# Antibody mutations against a fatty acid kinase domain

The binder, an antibody Fv, covers two helices and an adjoining loop on a fatty acid kinase subunit A-like middle domain-containing protein from the Terrabacteria group. This surface mixes charged, polar and nonpolar side chains. All structures and outcomes here come from computation, not experiment.

Target: MKNRFDTQLLIEGHDLDEDVIHEGILNCAEGDCLLVVGDEDLIKVHYHTDTPWKVLEYAATQGDIHTIIIENMERQANGLHG

Starting design: VH: QVQLQESGPGLVKPSETLSLTCTVSGFSVIGESWHWVRQAPGKGLEWLGVITERGKTYYNTPFTSRLTISVDTSKNQFSLKLSSVTAADTAVYYCARGDDGAFDHWGQGTLVTVSS VL: EIVLTQSPDFQSVTPKEKVTITCRASQSVIFLLHWYQQKPDQSPKLLIKHVDELESGIPSRFSGSGSGTDFTLTINSLEAEDAATYYCQQSNARPWTFGQGTKLEIK

A model of the two together, with the target as the first chain:
Amino acid sequence: MKNRFDTQLLIEGHDLDEDVIHEGILNCAEGDCLLVVGDEDLIKVHYHTDTPWKVLEYAATQGDIHTIIIENMERQANGLHG
Amino acid sequence: QVQLQESGPGLVKPSETLSLTCTVSGFSVIGESWHWVRQAPGKGLEWLGVITERGKTYYNTPFTSRLTISVDTSKNQFSLKLSSVTAADTAVYYCARGDDGAFDHWGQGTLVTVSS
Amino acid sequence: EIVLTQSPDFQSVTPKEKVTITCRASQSVIFLLHWYQQKPDQSPKLLIKHVDELESGIPSRFSGSGSGTDFTLTINSLEAEDAATYYCQQSNARPWTFGQGTKLEIK
């Protein structure tokens, strides 16, 4: 399985831009199923990647990150805790 | 296997528009980011701008009023137009594919000379 | 705008020596720092992305290190074919910028 980690988080801040953050995540981590939605105060990120720590490091430069959920989908597909 | 090739006039008169095309082969232009970079003779590399995978354009500050980057998906090409050129715009122009924030594929470069 | 300052601008080196080139950013680029080699009359070639990720086909004598604002490209046991100009580039913030370049020549 490629891009094993289902990576979700919230970015809270001001003057946030969906397109800037979408591009920034693509530039920092290989993956698929990127979703970046929200407004200038709060953005939700969903991404499948093998390097979720890169996503977190980038996102932390953009705002206050919280509600972080990272699940290993390969483990889940094998009946294990993700 | 991805190949990029710049094409366009090598000589442009001052005040006219410099127009270049990058032909992409071995890969689709759709879903990737495409950049233009230039290098004046004997000088370093200068990033000009990008058209992103979502079709958004971003230009380096000195070029925001003069530069247009566009994509033609039917021809698998992207292009650059730089208006109101001067001798300072004489450079080798490169097209490049963005990958993970770096430029992993470059065209061979084309020299554009701005001269009367 | 993030300014990247390379050191040295120029270095004349002997084959088999270890060469170190530095790149300093005016503000943090975290790990979004990349290295290129450009030989005379050629387009740039990506050597390393994300500080230390060596590109396919690049010899293992090339390596990168650093984080934040201070980065290093190292060539262990220089080969004659490594005579070129080297550039760092950041992609943390637009506009994306390059260092001024470091030219290596063989003695």
């Amino acid at each position: 399985m490629k891009n094993r980690f289902d990576t979700q988080l919230l970015i809270e801040g001001h003057d946030l831009d969906e397109d800037v953050i979408h591009e920034g995540i693509l530039n920092c981590a290989e993956g698929d199923c990127l979703l970046v939605v929200g407004d200038e105060d709060l953005i939700k990120v969903h991404y499948h990647t093998d390097t979720p720590w890169k996503v977190l490091e980038y996102a932390a430069t953009q705002g206050d990150i919280h509600t972080i959920i990272i699940e290993n989908m390969e483990r889940q597909a094998n009946g294990l805790h993700g | 296997q991805v190949q990029l090739q710049e094409s366009g006039p090598g000589l442009v008169k001052p005040s006219e528009t410099l127009s270049l095309t990058c032909t992409v082969s071995g890969f689709s232009v759709i879903g990737e980011s495409w950049h233009w970079v230039r290098q004046a003779p004997g000088k370093g590399l200068e990033w000009l701008g990008v058209i992103t995978e979502r079709g958004k354009t971003y230009y380096n500050t000195p070029f925001t009023s003069r530069l247009t980057i566009s994509v033609d998906t039917s021809k698998n090409q992207f292009s650059l137009k730089l208006s109101s050129v001067t001798a300072a715009d004489t450079a080798v122009y490169y097209c490049a594919r963005g990958d993970d924030g770096a430029f992993d594929h470059w065209g061979q470069g084309t020299l554009v000379t701005v001269s009367s | 705008e993030i300014v990247l300052t390379q050191s040295p601008d120029f270095q004349s080196v002997t084959p088999k020596e270890k060469v170190t080139i530095t790149c300093r950013a005016s503000q943090s680029v975290i790990f979004l720092l990349h290295w290129y080699q450009q030989k005379p009359d050629q387009s740039p070639k990506l050597l390393i992305k994300h500080v230390d990720e060596l590109e396919s086909g690049i010899p293992s004598r090339f390596s990168g290190s650093g984080s934040g604002t201070d980065f290093t490209l190292t060539i262990n046991s220089l080969e004659a074919e490594d005579a070129a100009t080297y550039y760092c580039q950041q992609s943390n913030a637009r506009p994306w910028t390059f260092g001024q370049g470091t030219k290596l020549e063989i003695k």

Binder residues carry H: (heavy chain) or L: (light chain), and target residues have no prefix. Numbering is sequential along each chain. Each mutant is made from the current lead, initially the starting design.

## 1. L:H50→R

Would L:H50→R be expected to raise or lower binding relative to the current lead?

Prediction: Lower it, most likely. In CDR-L2, arginine keeps histidine's hydrogen bond to the N27 backbone but loses its C28 packing and K54 hydrogen bond. The L:E53 salt bridge to K54 also goes, and new heavy-chain contacts do not compensate. Positive charge may be unwelcome beside K54.

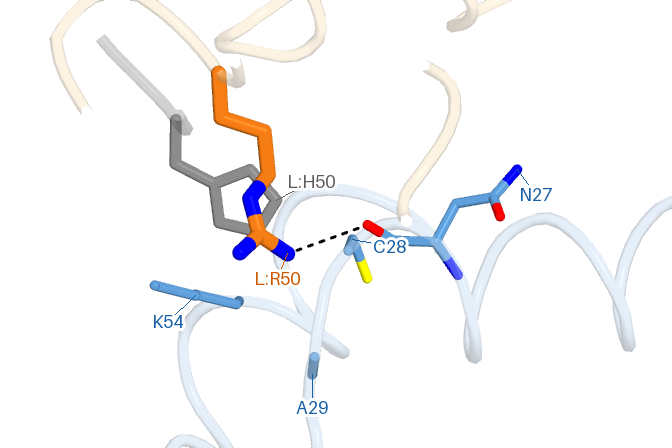
L:H50→R, with the old side chain gray, the new one orange and target residues N27, C28, A29 and K54 blue. In every panel, a dashed line is a polar contact in that particular model; the description keeps to bonds found in a majority of the models.

## 2. H:Y58→F

Is H:Y58→F predicted to bind better than, worse than or the same as the current lead?

Prediction: Better, and it is carried forward. The CDR-H2 tyrosine only grazes D19, whereas phenylalanine rests against D19 and V20. Dropping the hydroxyl may let the ring settle closer, although H:R54 loses its D19 salt bridge in this model.

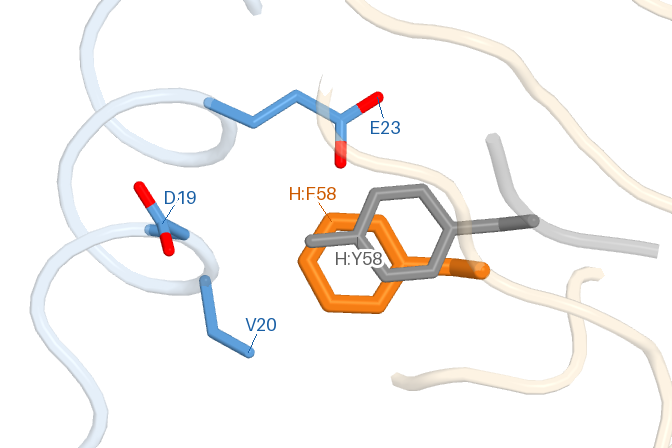
H:Y58→F beside D19, V20 and E23.

## 3. L:F31→R

Quick check on L:F31→R: gain, loss or wash?

Prediction: A large loss. The CDR-L1 phenylalanine lies against C28, K54 and E57. The mutant cannot be placed reliably, so its contacts are unknown, but charged arginine probably substitutes poorly for a nonpolar ring.

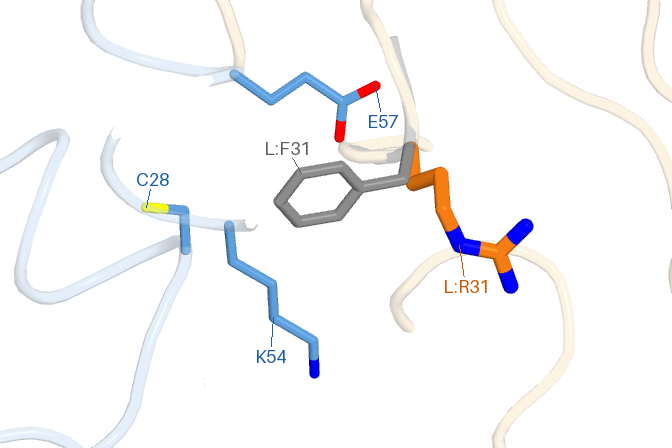
L:F31→R with C28, K54 and E57.

## 4. L:H50→V

Should L:H50→V be expected to strengthen or weaken binding?

Prediction: Weaken it, by a lot. Histidine hydrogen-bonds to the N27 backbone and touches C28, while valine yields no dependable pose. A short side chain unable to hydrogen-bond presumably cannot do this job.

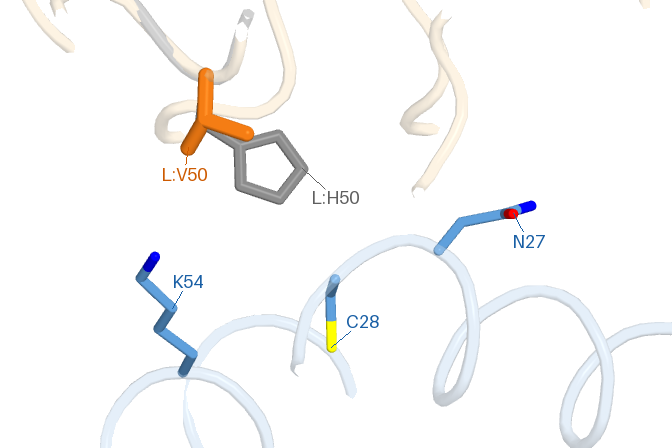
L:H50→V laid onto the earlier design's pose, near N27, C28 and K54.

## 5. L:R94→F

Does L:R94→F come out better, worse or the same?

Prediction: Better, making it the current lead. This CDR-L3 arginine pairs with E23 in the starting model, but by now only brushes V20 and E23. Phenylalanine merely skims E23, so the contacts do not explain the gain.

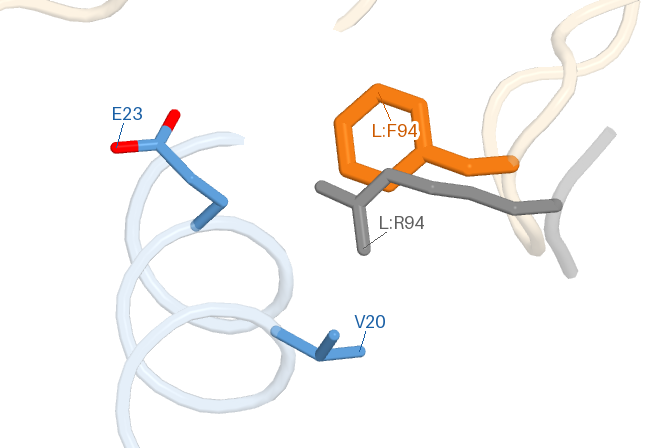
L:R94→F beside V20 and E23.

## 6. L:F94→L

Is L:F94→L a gain, a loss or a wash?

Prediction: A wash, so phenylalanine stays. A glancing contact with E23 gives way to one with V20, suggesting that the ring itself matters little.

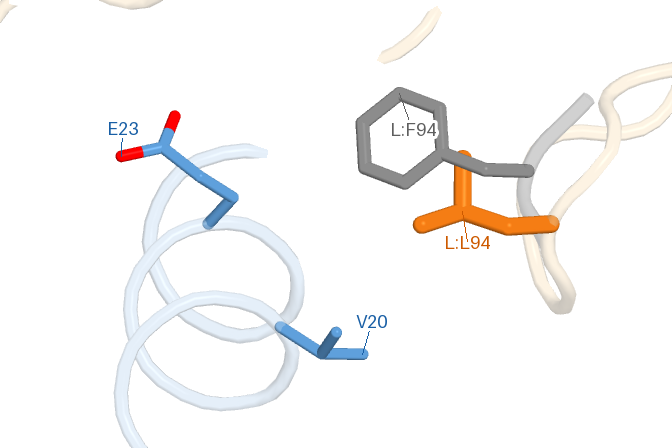
L:F94→L beside V20 and E23.

## 7. H:G101→N

Would H:G101→N raise or lower predicted binding?

Prediction: Lower it sharply. The backbone of this CDR-H3 glycine hydrogen-bonds to N27, whereas asparagine holds no consistent target contact. Heavy-chain bonds around H22 and E23 also rearrange. An added side chain may crowd or reshape the loop.

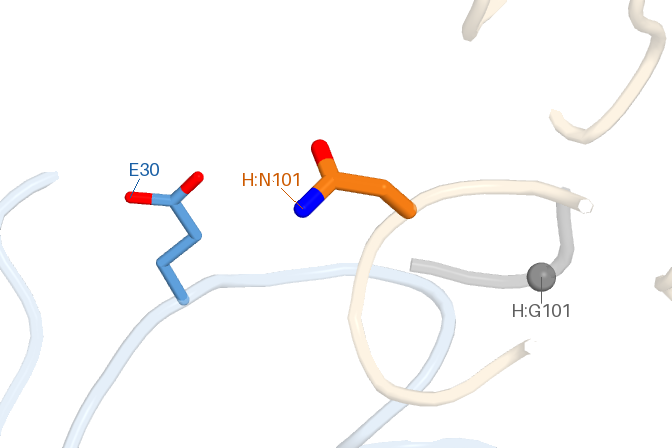
H:G101→N near E30, with the old binder laid onto the new pose.

## 8. L:E53→Q

Is L:E53→Q better than, worse than or level with the current lead?

Prediction: About level, and it is not kept. The CDR-L2 glutamate forms a salt bridge with K54, which neutral glutamine hardly contacts. That charge pair seems to contribute little.

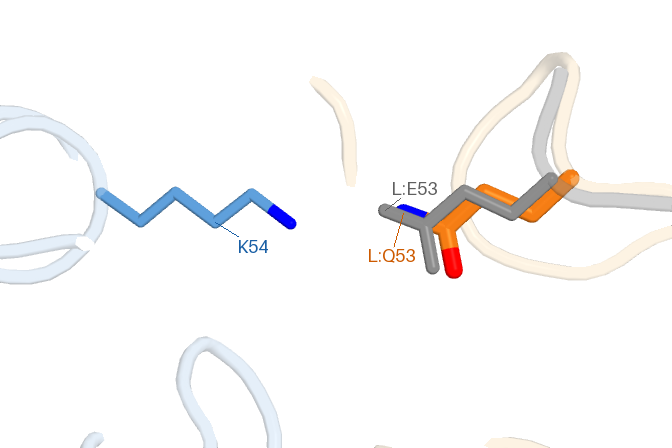
L:E53→Q beside K54.

## 9. H:D100→L

Gain, loss or wash for H:D100→L?

Prediction: A gain, and it is carried forward. The CDR-H3 aspartate makes only faint contact with L26, N27 and E30, while leucine nestles against A29 and E30. It plausibly helps both by adding packing and by removing negative charge near E30.

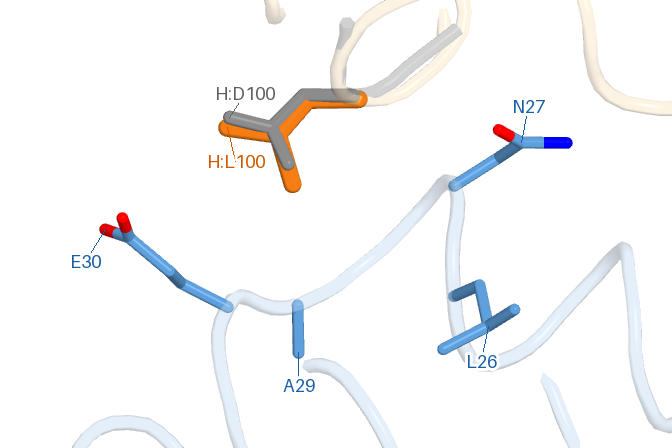
H:D100→L with L26, N27, A29 and E30.

## 10. L:L32→W

Is L:L32→W expected to raise or lower binding?

Prediction: Lower it greatly. The CDR-L1 leucine sits against C28, and with tryptophan no trustworthy pose emerges. The double ring is probably too bulky for this space.

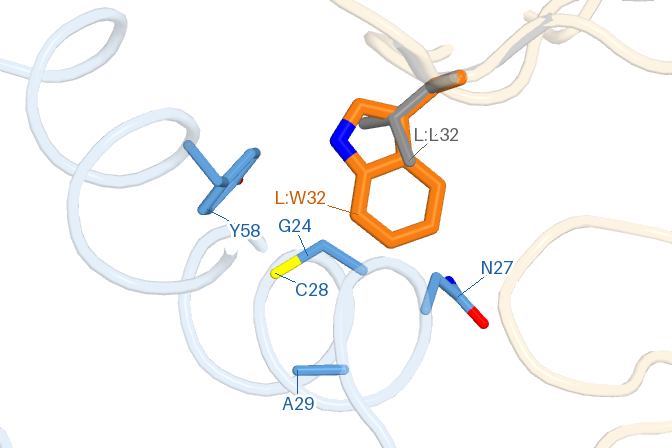
L:L32→W laid onto the earlier design's pose, among target residues G24, N27, C28, A29 and Y58.

## 11. H:V29→I

Does H:V29→I fare better, worse or the same?

Prediction: About the same, so valine stays. Neither side chain at this CDR-H1 position steadily touches the target, which may be why the extra carbon makes little difference.

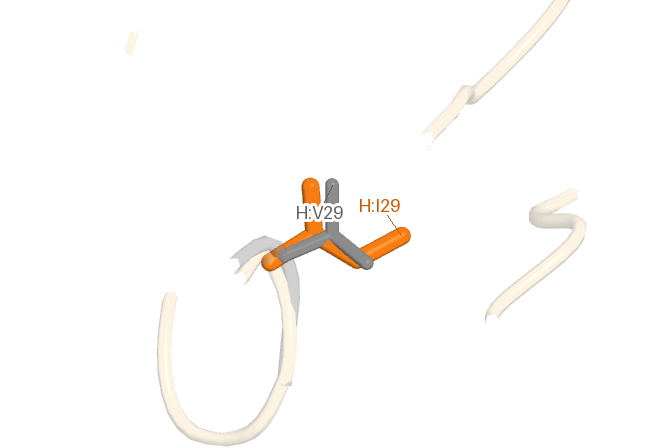
H:V29→I, with no target residue close enough to draw.

## 12. H:R54→Y

Quick check on H:R54→Y: gain, loss or wash?

Prediction: A loss. In the current lead, this CDR-H2 arginine forms a salt bridge with D19 and leans on H22. Tyrosine packs against H22 and L26, apparently too little to replace the charge pair.

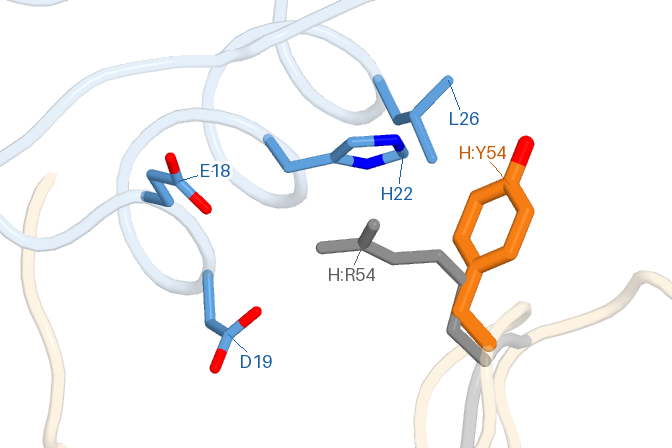
H:R54→Y with E18, D19, H22 and L26.

## 13. H:E53→F

Would modelled binding rise or fall with H:E53→F?

Prediction: It would fall steeply. The CDR-H2 glutamate hydrogen-bonds to H22 and touches L26, though it lies near the like-charged E23. Phenylalanine removes that charge and contacts H22 and L26, and H:S33 gains a bond to E23. The lost H22 hydrogen bond, or the added bulk, seems to outweigh all this.

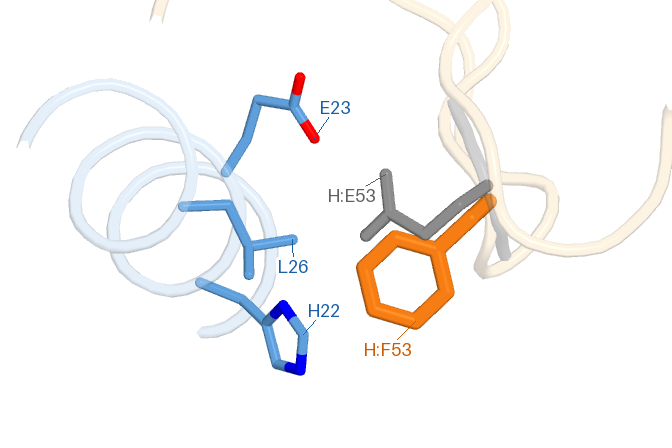
H:E53→F with H22, E23 and L26.

## 14. L:L32→M

Is L:L32→M better, worse or much the same?

Prediction: Much the same, so leucine remains. Methionine keeps the C28 contact and adds N27, while L:F94 settles against E23. The site appears to tolerate a flexible side chain of about leucine's size.

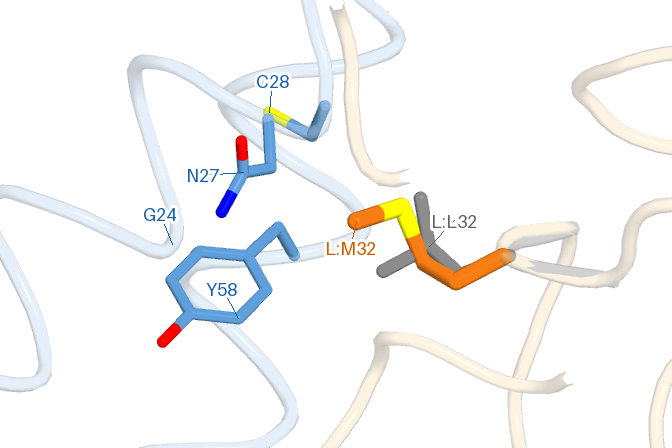
L:L32→M among target residues G24, N27, C28 and Y58.

## 15. L:F31→G

Does L:F31→G bring a gain, a loss or a wash?

Prediction: A loss. Glycine gives up the ring's packing against C28, K54 and E57. The H:K56 salt bridge to D19 and the L:H50 bond to K54 also disappear, suggesting that the ring helps seat the wider interface.

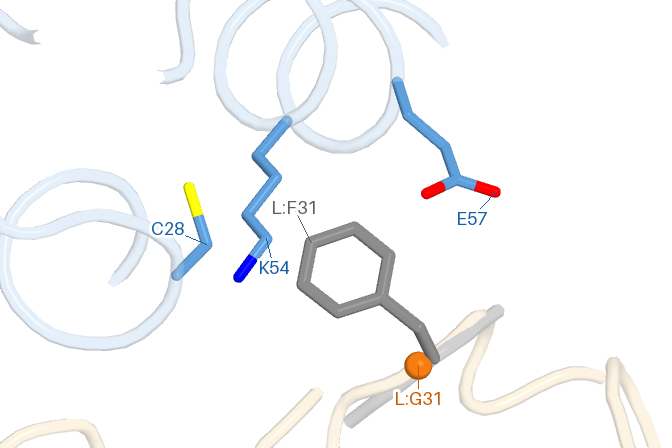
L:F31→G with C28, K54 and E57.

## 16. H:R54→Q

Would H:R54→Q be expected to raise or lower binding?

Prediction: Lower it, most likely. Glutamine keeps the H22 packing and hydrogen-bonds to that residue, but lacks arginine's salt bridge to D19. As with tyrosine, the missing positive charge is a likely cause.

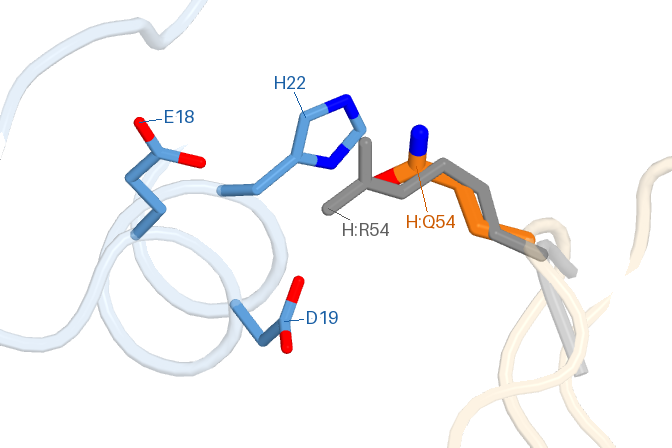
H:R54→Q with E18, D19 and H22.

## What this target wants

The best design is mutant 9, which combines H:Y58→F, L:R94→F and H:D100→L. It is predicted to bind far better than the start, with a confidently modelled interface.

Final design: VH: QVQLQESGPGLVKPSETLSLTCTVSGFSVIGESWHWVRQAPGKGLEWLGVITERGKTFYNTPFTSRLTISVDTSKNQFSLKLSSVTAADTAVYYCARGDLGAFDHWGQGTLVTVSS VL: EIVLTQSPDFQSVTPKEKVTITCRASQSVIFLLHWYQQKPDQSPKLLIKHVDELESGIPSRFSGSGSGTDFTLTINSLEAEDAATYYCQQSNAFPWTFGQGTKLEIK

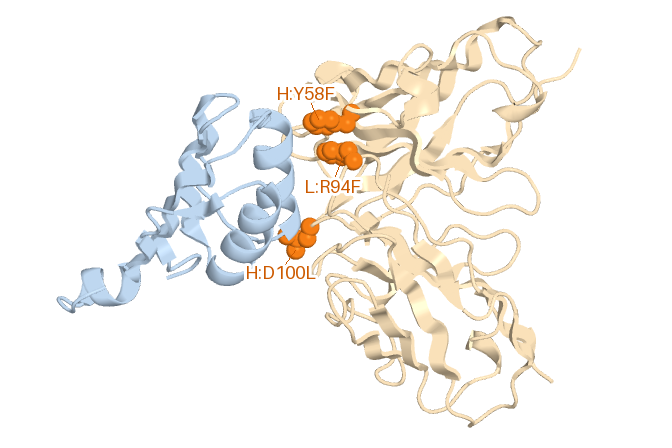
The final complex, with the target pale blue, the binder pale orange and side chains that differ from the start as orange spheres.

Around N27 and C28, the predictions favor a close fit: an aromatic ring at L:F31, a medium nonpolar side chain at L:L32, a hydrogen-bonding histidine at L:H50 and glycine at H:G101. Near D19 and H22, they favor positive charge at H:R54 and a hydrogen-bond partner at H:E53.

Toward the edges, they favor nonpolar side chains: H:F58 against D19 and V20, H:L100 against A29 and E30, and L:F94, where leucine does about as well. The L:E53 salt bridge appears dispensable.

They argue against adding bulk or positive charge around N27 and C28, stripping away the packing there, or trading the polar contacts of H:E53 and H:R54 for aromatic rings.